# Design review: a minibinder against Syd

A tyrosine on one helix of the SecY interacting protein Syd sits in the middle of this site, offering a ring to pack against and a hydroxyl for hydrogen bonding. Every structure and effect on binding described here comes from computation rather than experiment.

Target sequence: MEIKKELERYFKELMNVWETKYGTYPKVPWDAEMDPLLYLSNPDEEGYVYWKPVEKNKIDNFIEIQKELSMNIHDAIKEYFNSYWFLDIQGFYGIRLVTLEPVEPNKSIVEFIRIMKRYEESQGREFRYIQIGFVSPEDMALIFDNETGQILIENFETEEKEFFANSLVELINNLTVEQR

Starting minibinder, 72 residues: MNEAERIAAELGLTMEDLAEGLTSPEITELAKLAGREVGFNKEVLQQFLDAIPPEQQEFFKWIFERFARRRR

In silico complex, binder last:
């Protein structure tokens, strides 16, 4: 519930900023393969569509995937993927620009987790960290430590990890649409 | 040669190597390099997807797109 409430507040801020500045909903490049549930328009002449987040009314349970992977999935991750359908969102965490992983209607959360596990193992790491986005301008992975609930950033060239936030709730709580 | 072939060659991989199937580390390195180099370029992504076995396409696409988004 805390994550859902923070996402709700962020999305209200997002909608307000776009309405105030542009008189529109947020826009993204059109993707013909995307389930149009989130789309509010046809593509414009530049290939963009307006969208908004949609509250999820079907809750995925993680029992089967936890059994398949022989691991627990942290409750914060379960709540993140069960709160809203949404596309990539960008916000500021202090001076850092954070982009969060979308929760897309036509993509399986189970497949998403399997792909991340396969990626971590291909890098010679145990599957412990779940990518939840990235950070600019440094262009680092924003990762969730499934064991501790902390958020880290990872330099993909050196594979060094640094602390970023104490929790997903804290990350989203402090995420702002505009730089302060 | 197309852009996918050029990029694969940077890692010493041929289009025949791609067609036969890559190991997970090879897919990961290729998709990372490609995504970083060309960004979110659907034409180049499709060139790669057309070149690799169907069972490897979803994994490649995810990694490619992950690193394409990081170009910003």
């Amino acid at each position: 519930m805390e994550i859902k409430k923070e996402l709700e507040r962020y999305f209200k801020e997002l909608m307000n900023v776009w309405e105030t500045k542009y008189g529109t909903y947020p826009k993204v490049p059109w993707d013909a393969e995307m389930d149009p549930l989130l789309y509010l328009s046809n593509p414009d002449e530049e290939g963009y569509v307006y969208w908004k987040p949609v509250e999820k009314n079907k809750i995925d349970n993680f029992i089967e995937i936890q059994k398949e992977l022989s691991m627990n999935i942290h409750d914060a991750i379960k709540e993140y993927f069960n709160s809203y359908w949404f596309l990539d969102i960008q916000g500021f965490y202090g001076i850092r620009l954070v982009t969060l992983e979308p929760v897309e209607p036509n993509k399986s959360i189970v497949e998403f987790i399997r792909i991340m596990k396969r990626y971590e193992e291909s890098q010679g790491r145990e599957f412990r960290y779940i990518q939840i986005g990235f950070v600019s301008p440094e262009d680092m992975a924003l990762i969730f430590d499934n064991e501790t609930g902390q958020i880290l950033i990872e330099n993909f060239e050196t594979e060094e990890k640094e602390f970023f936030a104490n929790s997903l709730v804290e990350l989203i709580n402090n995420l702002t649409v505009e730089q302060r | 040669m197309n852009e996918a072939e050029r990029i694969a060659a940077e890692l010493g991989l041929t289009m025949e190597d791609l067609a036969e199937g890559l190991t997970s580390p090879e897919i990961t390195e290729l998709a990372k390099l490609a995504g970083r180099e060309v960004g979110f370029n659907k034409e180049v992504l499709q060139q790669f997807l057309d070149a690799i076995p169907p069972e490897q396409q979803e994994f490649f696409k995810w990694i490619f797109e992950r690193f394409a988004r990081r170009r910003r």

That tyrosine is Syd's Tyr119. Around it gather the binder's Thr28, from helix 3, and Phe59, Trp62, Ile63, Arg66 and Phe67, from helix 5. The end of helix 5 extends toward Syd's Phe134, Asp139 and Phe156. All edits are made to the binder, each on the baseline, meaning the best design so far.

## Helix 5 and its flanks

The first design puts leucine in place of Lys32, which grazes Syd's Tyr119 and Gln123, and aspartate in place of Phe59, which lies against Syd's Arg118 and Tyr119. This binder is predicted to bind about as strongly as the baseline, so the starting design stays. Asp59 forms a salt bridge with the target's Arg118 and touches its Ile115, but sits near the like charge of its Glu111. Leu32 makes no lasting contact. Gains and losses may cancel.

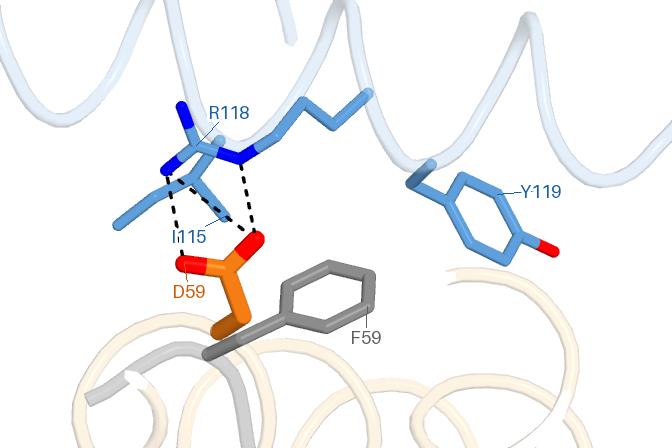
Aspartate in place of Phe59 beside Syd's Ile115, Arg118 and Tyr119, with the old side chain gray, the new one orange and target residues blue. The close-ups each come from a single predicted structure, whose polar contacts are dashed; the text counts only contacts that most of the models share.

On helix 4, glutamate goes in place of Lys42, which has no regular contact with Syd. In predicted binding, this variant is impaired. The model cannot place it reliably, so contacts do not explain the loss.

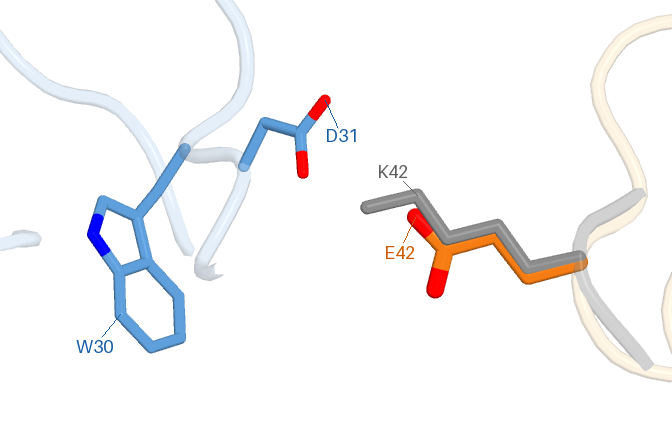
Glutamate in place of Lys42, laid onto the earlier pose, with Syd's Trp30 and Asp31.

Next come glutamate in place of Arg36, which pairs with Syd's Glu157, and valine in place of Arg69, which rests on Syd's Phe134. With both applied, computed binding is roughly maintained, and neither is kept. The binder shifts, Glu36 finds no partner, and Val69 meets the target's Asp139. The salt bridge from position 36 appears dispensable here.

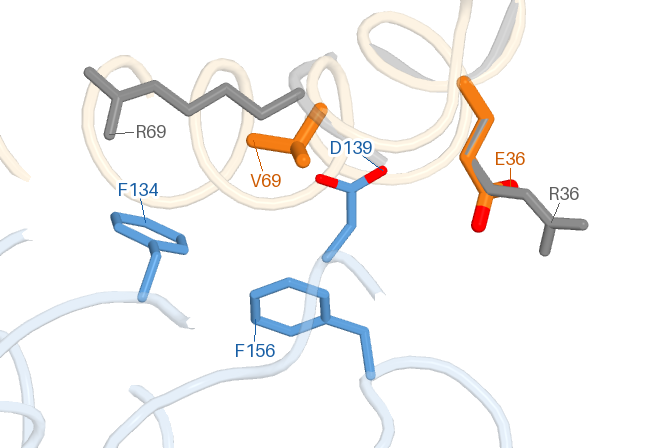
Valine in place of Arg69 and glutamate in place of Arg36, with Syd's Phe134, Asp139 and Phe156 and the old binder laid onto the new pose.

Another design has valine in place of Phe59, the ring on Syd's Arg118 and Tyr119, and tyrosine in place of Trp62, which nestles among Syd's Phe112, Ile115, Met116 and Tyr119. Should these edits be adopted, the target is expected to be held far more weakly. No dependable pose emerges. Smaller side chains probably leave this hydrophobic patch underfilled, though the blame cannot be divided between them.

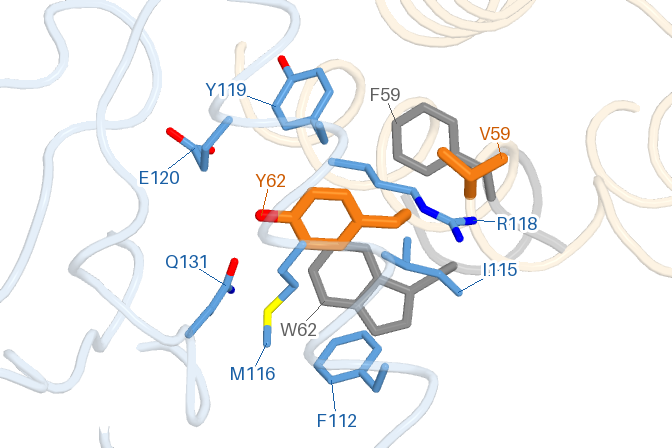
Tyrosine in place of Trp62 and valine in place of Phe59, with Syd's Phe112, Ile115, Met116, Arg118 and Tyr119.

## The end of helix 5 and neighbouring helix 3

Tyrosine in place of Leu13, a loop residue with no stable target contact, comes with leucine in place of Arg70, which lies along Syd's Asp139, Met140 and Phe156. The pair is worth a look, because it greatly improves predicted binding, and this design becomes the baseline. Leu70 settles against the target's Phe156 and Glu157, while Tyr13 stays unengaged. The binder's Lys32 also gains Syd's Tyr119, and its Arg69 gains Syd's Phe156. A nonpolar side chain beside that phenyl ring is a plausible cause, but neither edit is tested alone.

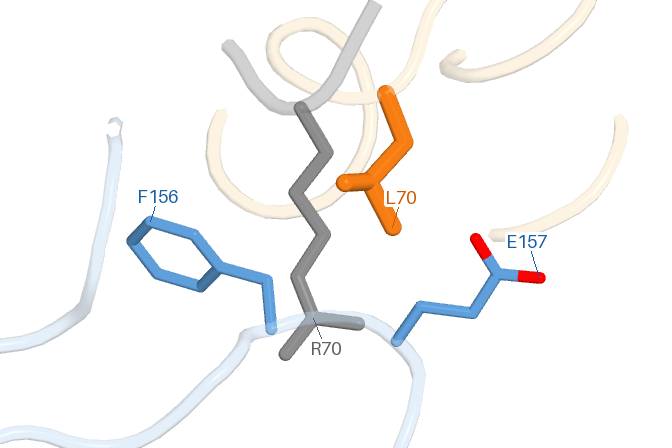
Leucine in place of Arg70, with Syd's Phe156 and Glu157 and the old binder laid onto the new pose.

On this baseline, glutamine goes in place of Arg69, which now contacts Syd's Phe134 and Phe156 and forms a salt bridge with its Asp139. As modelled, this binder binds far more weakly than the baseline. The pose moves, and Gln69 only brushes the target's Asp88. Arginine's reach and charge seem to matter in this setting, although valine is tolerated in the earlier paired design, which still has Arg70.

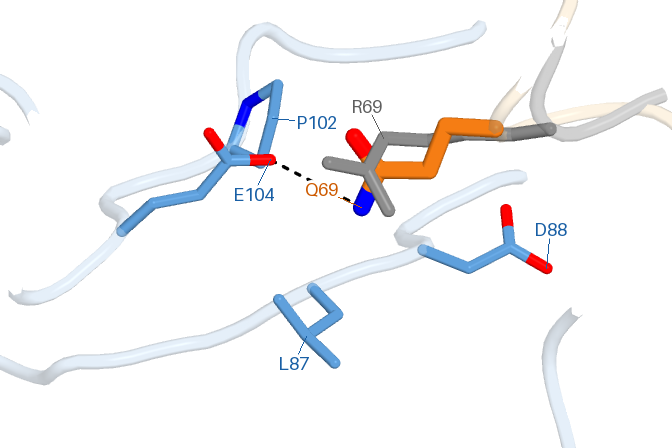
Glutamine in place of Arg69, with Syd's Leu87, Asp88, Pro102 and Glu104 and the old binder laid onto the new pose.

Helix 3 takes asparagine in place of Pro25, which sits on Syd's Ser122, and histidine in place of Arg36, now only just reaching Syd's Glu157. In terms of computed binding, the variant is severely impaired. The binder shifts, Asn25 hardly meets the target's Ser122, His36 has no partner, and Lys32 leaves the target's Tyr119. Proline's rigidity may help seat the helix, but either edit could be responsible.

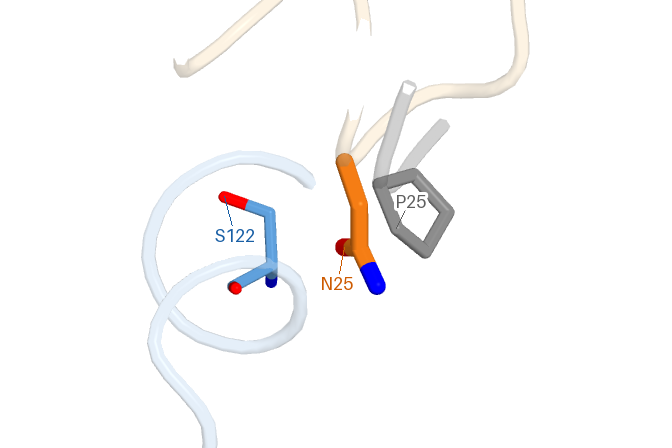
Asparagine in place of Pro25, beside Syd's Ser122.

Back on helix 5, serine goes in place of Phe67, which leans on Syd's Tyr119. With this edit applied, predicted binding is sharply reduced. Ser67 keeps no contact with the target, and the binder's Arg69 and Leu70 lose Syd's Phe156 and Glu157, respectively. The large ring likely both covers the tyrosine and steadies its own neighbours, which a small polar group cannot do.

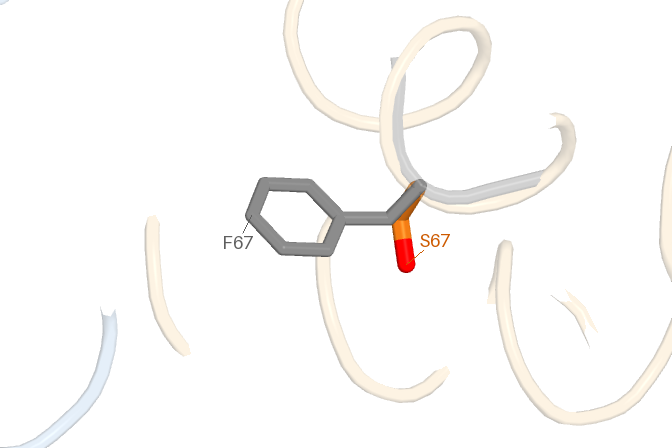
Serine in place of Phe67, with the old binder laid onto the new pose and no target residue close enough to draw.

## Around Syd's Gln131, Arg118 and Glu157

One design combines tryptophan in place of Arg66 with leucine in place of Phe67. The arginine hydrogen bonds to Syd's Gln131, pairs with its Glu154 and lies on its Phe156, while the phenylalanine touches Syd's Tyr119. Should both be adopted, the modelled hold on the target will be much weaker. In a shifted pose, Trp66 covers the target's Gln131, Gly133 and Phe134, and Leu67 also meets that phenylalanine. New salt bridges elsewhere apparently cannot replace the lost central contacts.

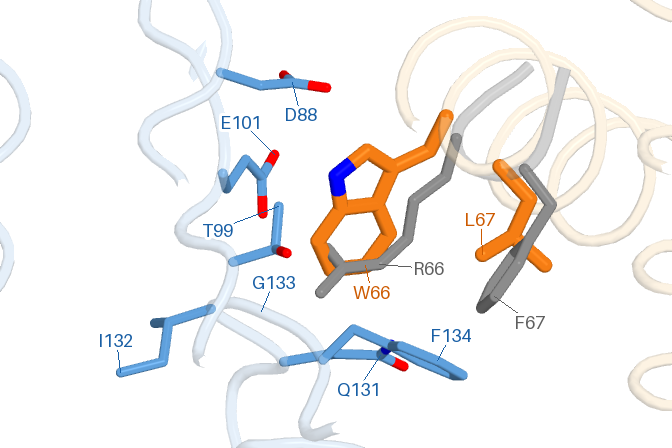
Tryptophan in place of Arg66 and leucine in place of Phe67, with Syd's Gln131, Gly133 and Phe134 and the old binder laid onto the new pose.

Glutamate in place of Phe59 replaces the ring on Syd's Arg118 and Tyr119. The edit deserves a look, because it impairs predicted binding. Glu59 pairs with the target's Arg118 and touches its Ile115, but misses its Tyr119, and the binder's Ser24 loses a hydrogen bond to that same arginine. A salt bridge from here seems at best to offset the lost ring, as it may in the design with Asp59 and Leu32.

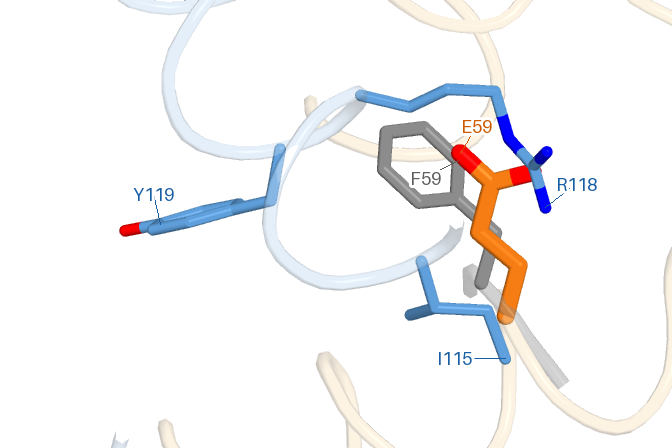
Glutamate in place of Phe59, beside Syd's Ile115, Arg118 and Tyr119.

The next design has tryptophan in place of Arg36, which skims Syd's Glu157. This binder is computed to bind more weakly than the baseline. Trp36 lies against that glutamate, while the binder's Arg69 loses Syd's Phe156. A bulky ring probably gains little from an acidic neighbour and may disturb nearby packing.

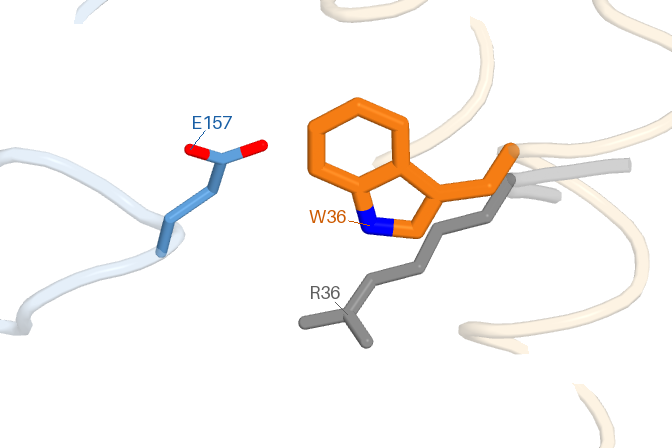
Tryptophan in place of Arg36, beside Syd's Glu157.

Lysine in place of Thr28 is paired with tyrosine in place of Arg66. The threonine touches Syd's Tyr119 and hydrogen bonds to its Ser122, and the arginine engages Syd's Gln131, Glu154 and Phe156. For predicted binding, this variant is heavily impaired. The binder docks differently, with Lys28 at the target's Phe156 and Glu159 and Tyr66 on the target's Gly133 and Phe134. Changing polar contacts on both helices may remove what keeps them in register.

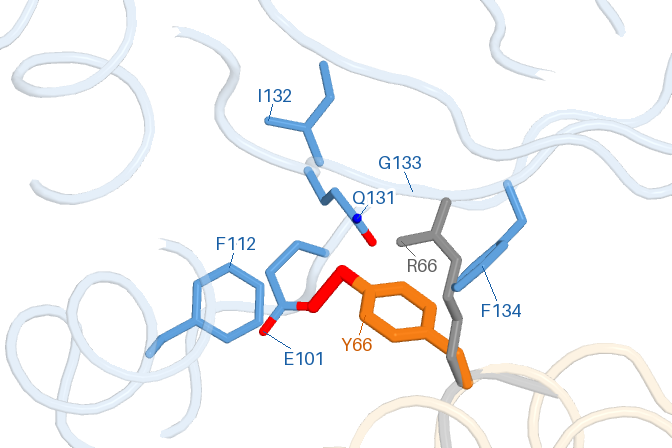
Tyrosine in place of Arg66, with Syd's Gln131, Gly133 and Phe134 and the old binder laid onto the new pose.

At the end of helix 5, tyrosine goes in place of Leu70, which rests on Syd's Phe156 and Glu157. With this edit applied, binding is expected to be reduced. Tyr70 contacts the target's Asp139 instead, as Arg70 does in the starting design. A compact nonpolar side chain seems to suit this position better than a longer one with a polar tip.

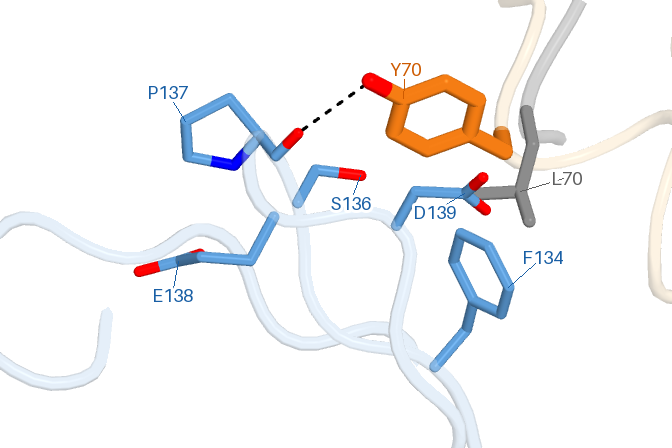
Tyrosine in place of Leu70, with Syd's Phe134, Ser136 and Asp139 and the old binder laid onto the new pose.

Near the start of helix 5, aspartate goes in place of Gln56, which makes only glancing contact with Syd's Arg118. Should it be adopted, the target is predicted to be held far more tightly, so this design becomes the baseline. Asp56 forms a salt bridge with that arginine. Elsewhere, the binder's Arg66 gains Syd's Phe134 and its Arg69 loses Syd's Phe156. Unlike an acid at position 59, this one pairs the charge without sacrificing the binder's Phe59, which likely explains the gain.

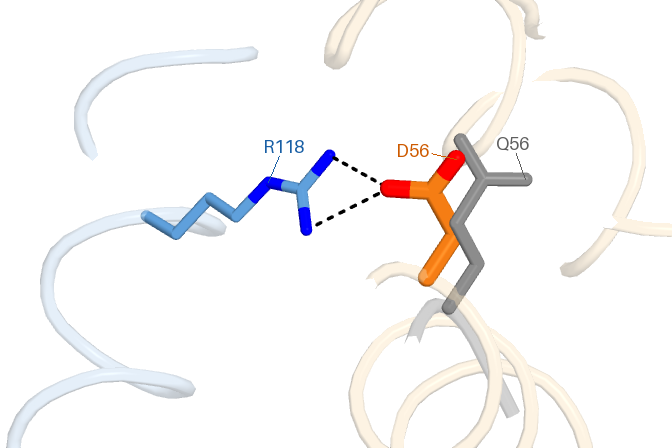
Aspartate in place of Gln56, beside Syd's Arg118.

## The central face and the outer surface

Tyrosine in place of Arg66 now comes alone. In this baseline, the arginine hydrogen bonds to Syd's Tyr119 and Gln131, pairs with its Glu154, and contacts its Phe134 and Phe156. The edit merits a look, because it impairs computed binding. Tyr66 hydrogen bonds to the target's Gln131 and Gly133 backbone and still reaches its Phe156, but the salt bridge and the bond to Syd's Tyr119 are gone. A neutral ring apparently does only part of arginine's job.

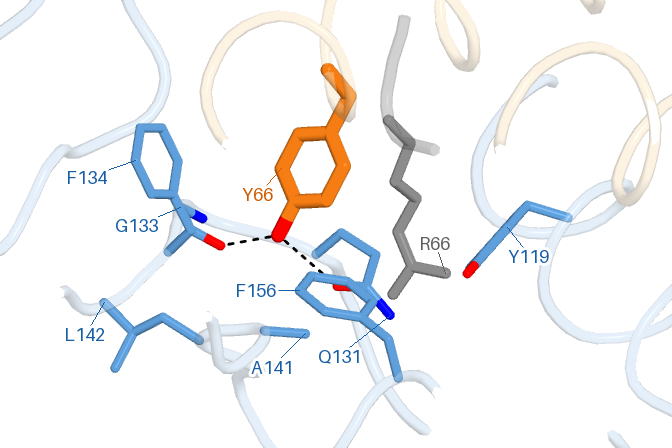
Tyrosine in place of Arg66, among Syd's Tyr119, Gln131, Gly133, Phe134 and Phe156.

Glutamine in place of Glu26 and leucine in place of Glu65 alter positions on helices 3 and 5 that have no persistent target contact. This binder is predicted to bind about as strongly as the baseline, which is retained. Neither new side chain engages Syd, which probably explains the lack of effect.

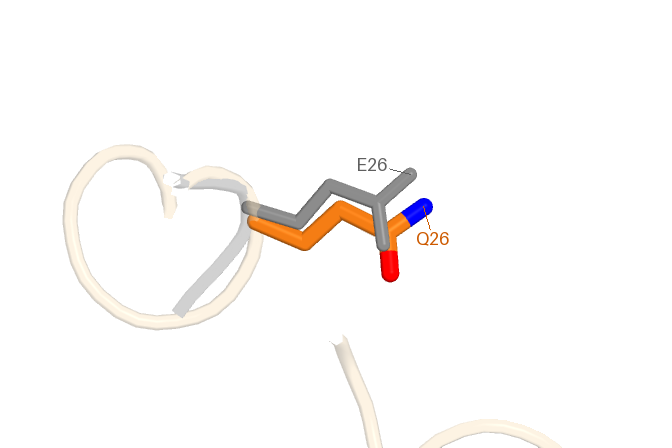
Glutamine in place of Glu26, with no target residue close enough to draw.

Threonine in place of Ser24, which hydrogen bonds to Syd's Arg118, accompanies valine in place of Trp62, which spans Syd's Phe112, Ile115, Met116, Tyr119 and Gln131. With both applied, modelled binding is greatly reduced. The binder takes a different pose, with Thr24 bonding to the target's Arg125 and Val62 reaching only the target's Phe112 and Ile115. Loss of the broad indole ring is a likely cause, though no design isolates it.

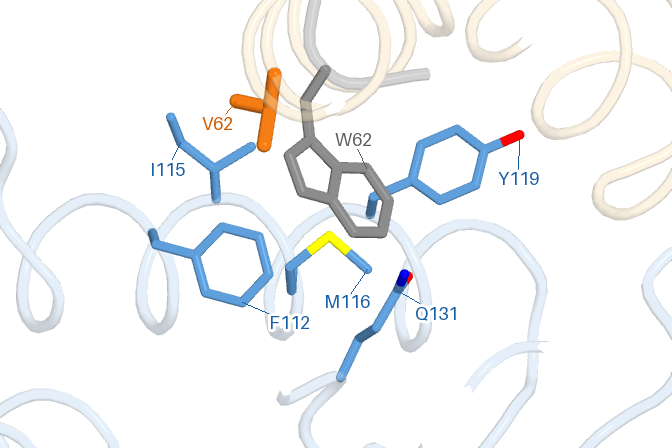
Valine in place of Trp62, with Syd's Phe112, Ile115, Met116, Tyr119 and Gln131.

## The whole interface

The best design of the series carries tyrosine in place of Leu13, aspartate in place of Gln56 and leucine in place of Arg70. It is predicted to bind far better than the starting design, with a confidently modelled interface.

Final sequence: MNEAERIAAELGYTMEDLAEGLTSPEITELAKLAGREVGFNKEVLQQFLDAIPPEDQEFFKWIFERFARLRR

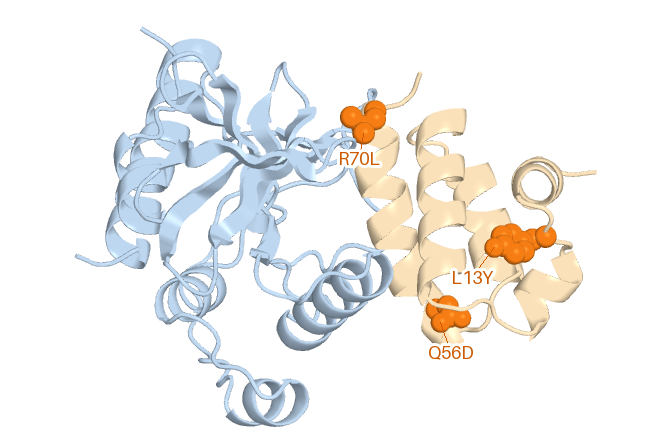
The whole final complex, with Syd pale blue, the binder pale orange and the side chains that differ from the start as orange spheres.

The predictions favor a binder that surrounds Syd's Tyr119 and the adjoining hydrophobic patch with large nonpolar side chains, here Phe59, Trp62, Ile63 and Phe67. On helix 3, the binder's compact Ser24, Pro25 and Thr28 fit against Syd's Arg118, Tyr119 and Ser122, though their value is inferred only from paired edits.

Around that core, the predictions favor matched charges: the binder's Asp56 for Syd's Arg118, its Arg66 for Syd's Glu154 and nearby Gln131, and its Arg69 for Syd's Asp139. Position 70 does best with leucine against Syd's Phe156, while positions 26 and 65 appear tolerant.

The edits to avoid, by these predictions, shrink the core aromatics, trade the ring at 59 for a charge, neutralize the arginines at 66 and 69, put bulky rings at 36 or 70, or reverse the charge at 42. Syd appears to reward a new salt bridge most when it leaves the hydrophobic core intact.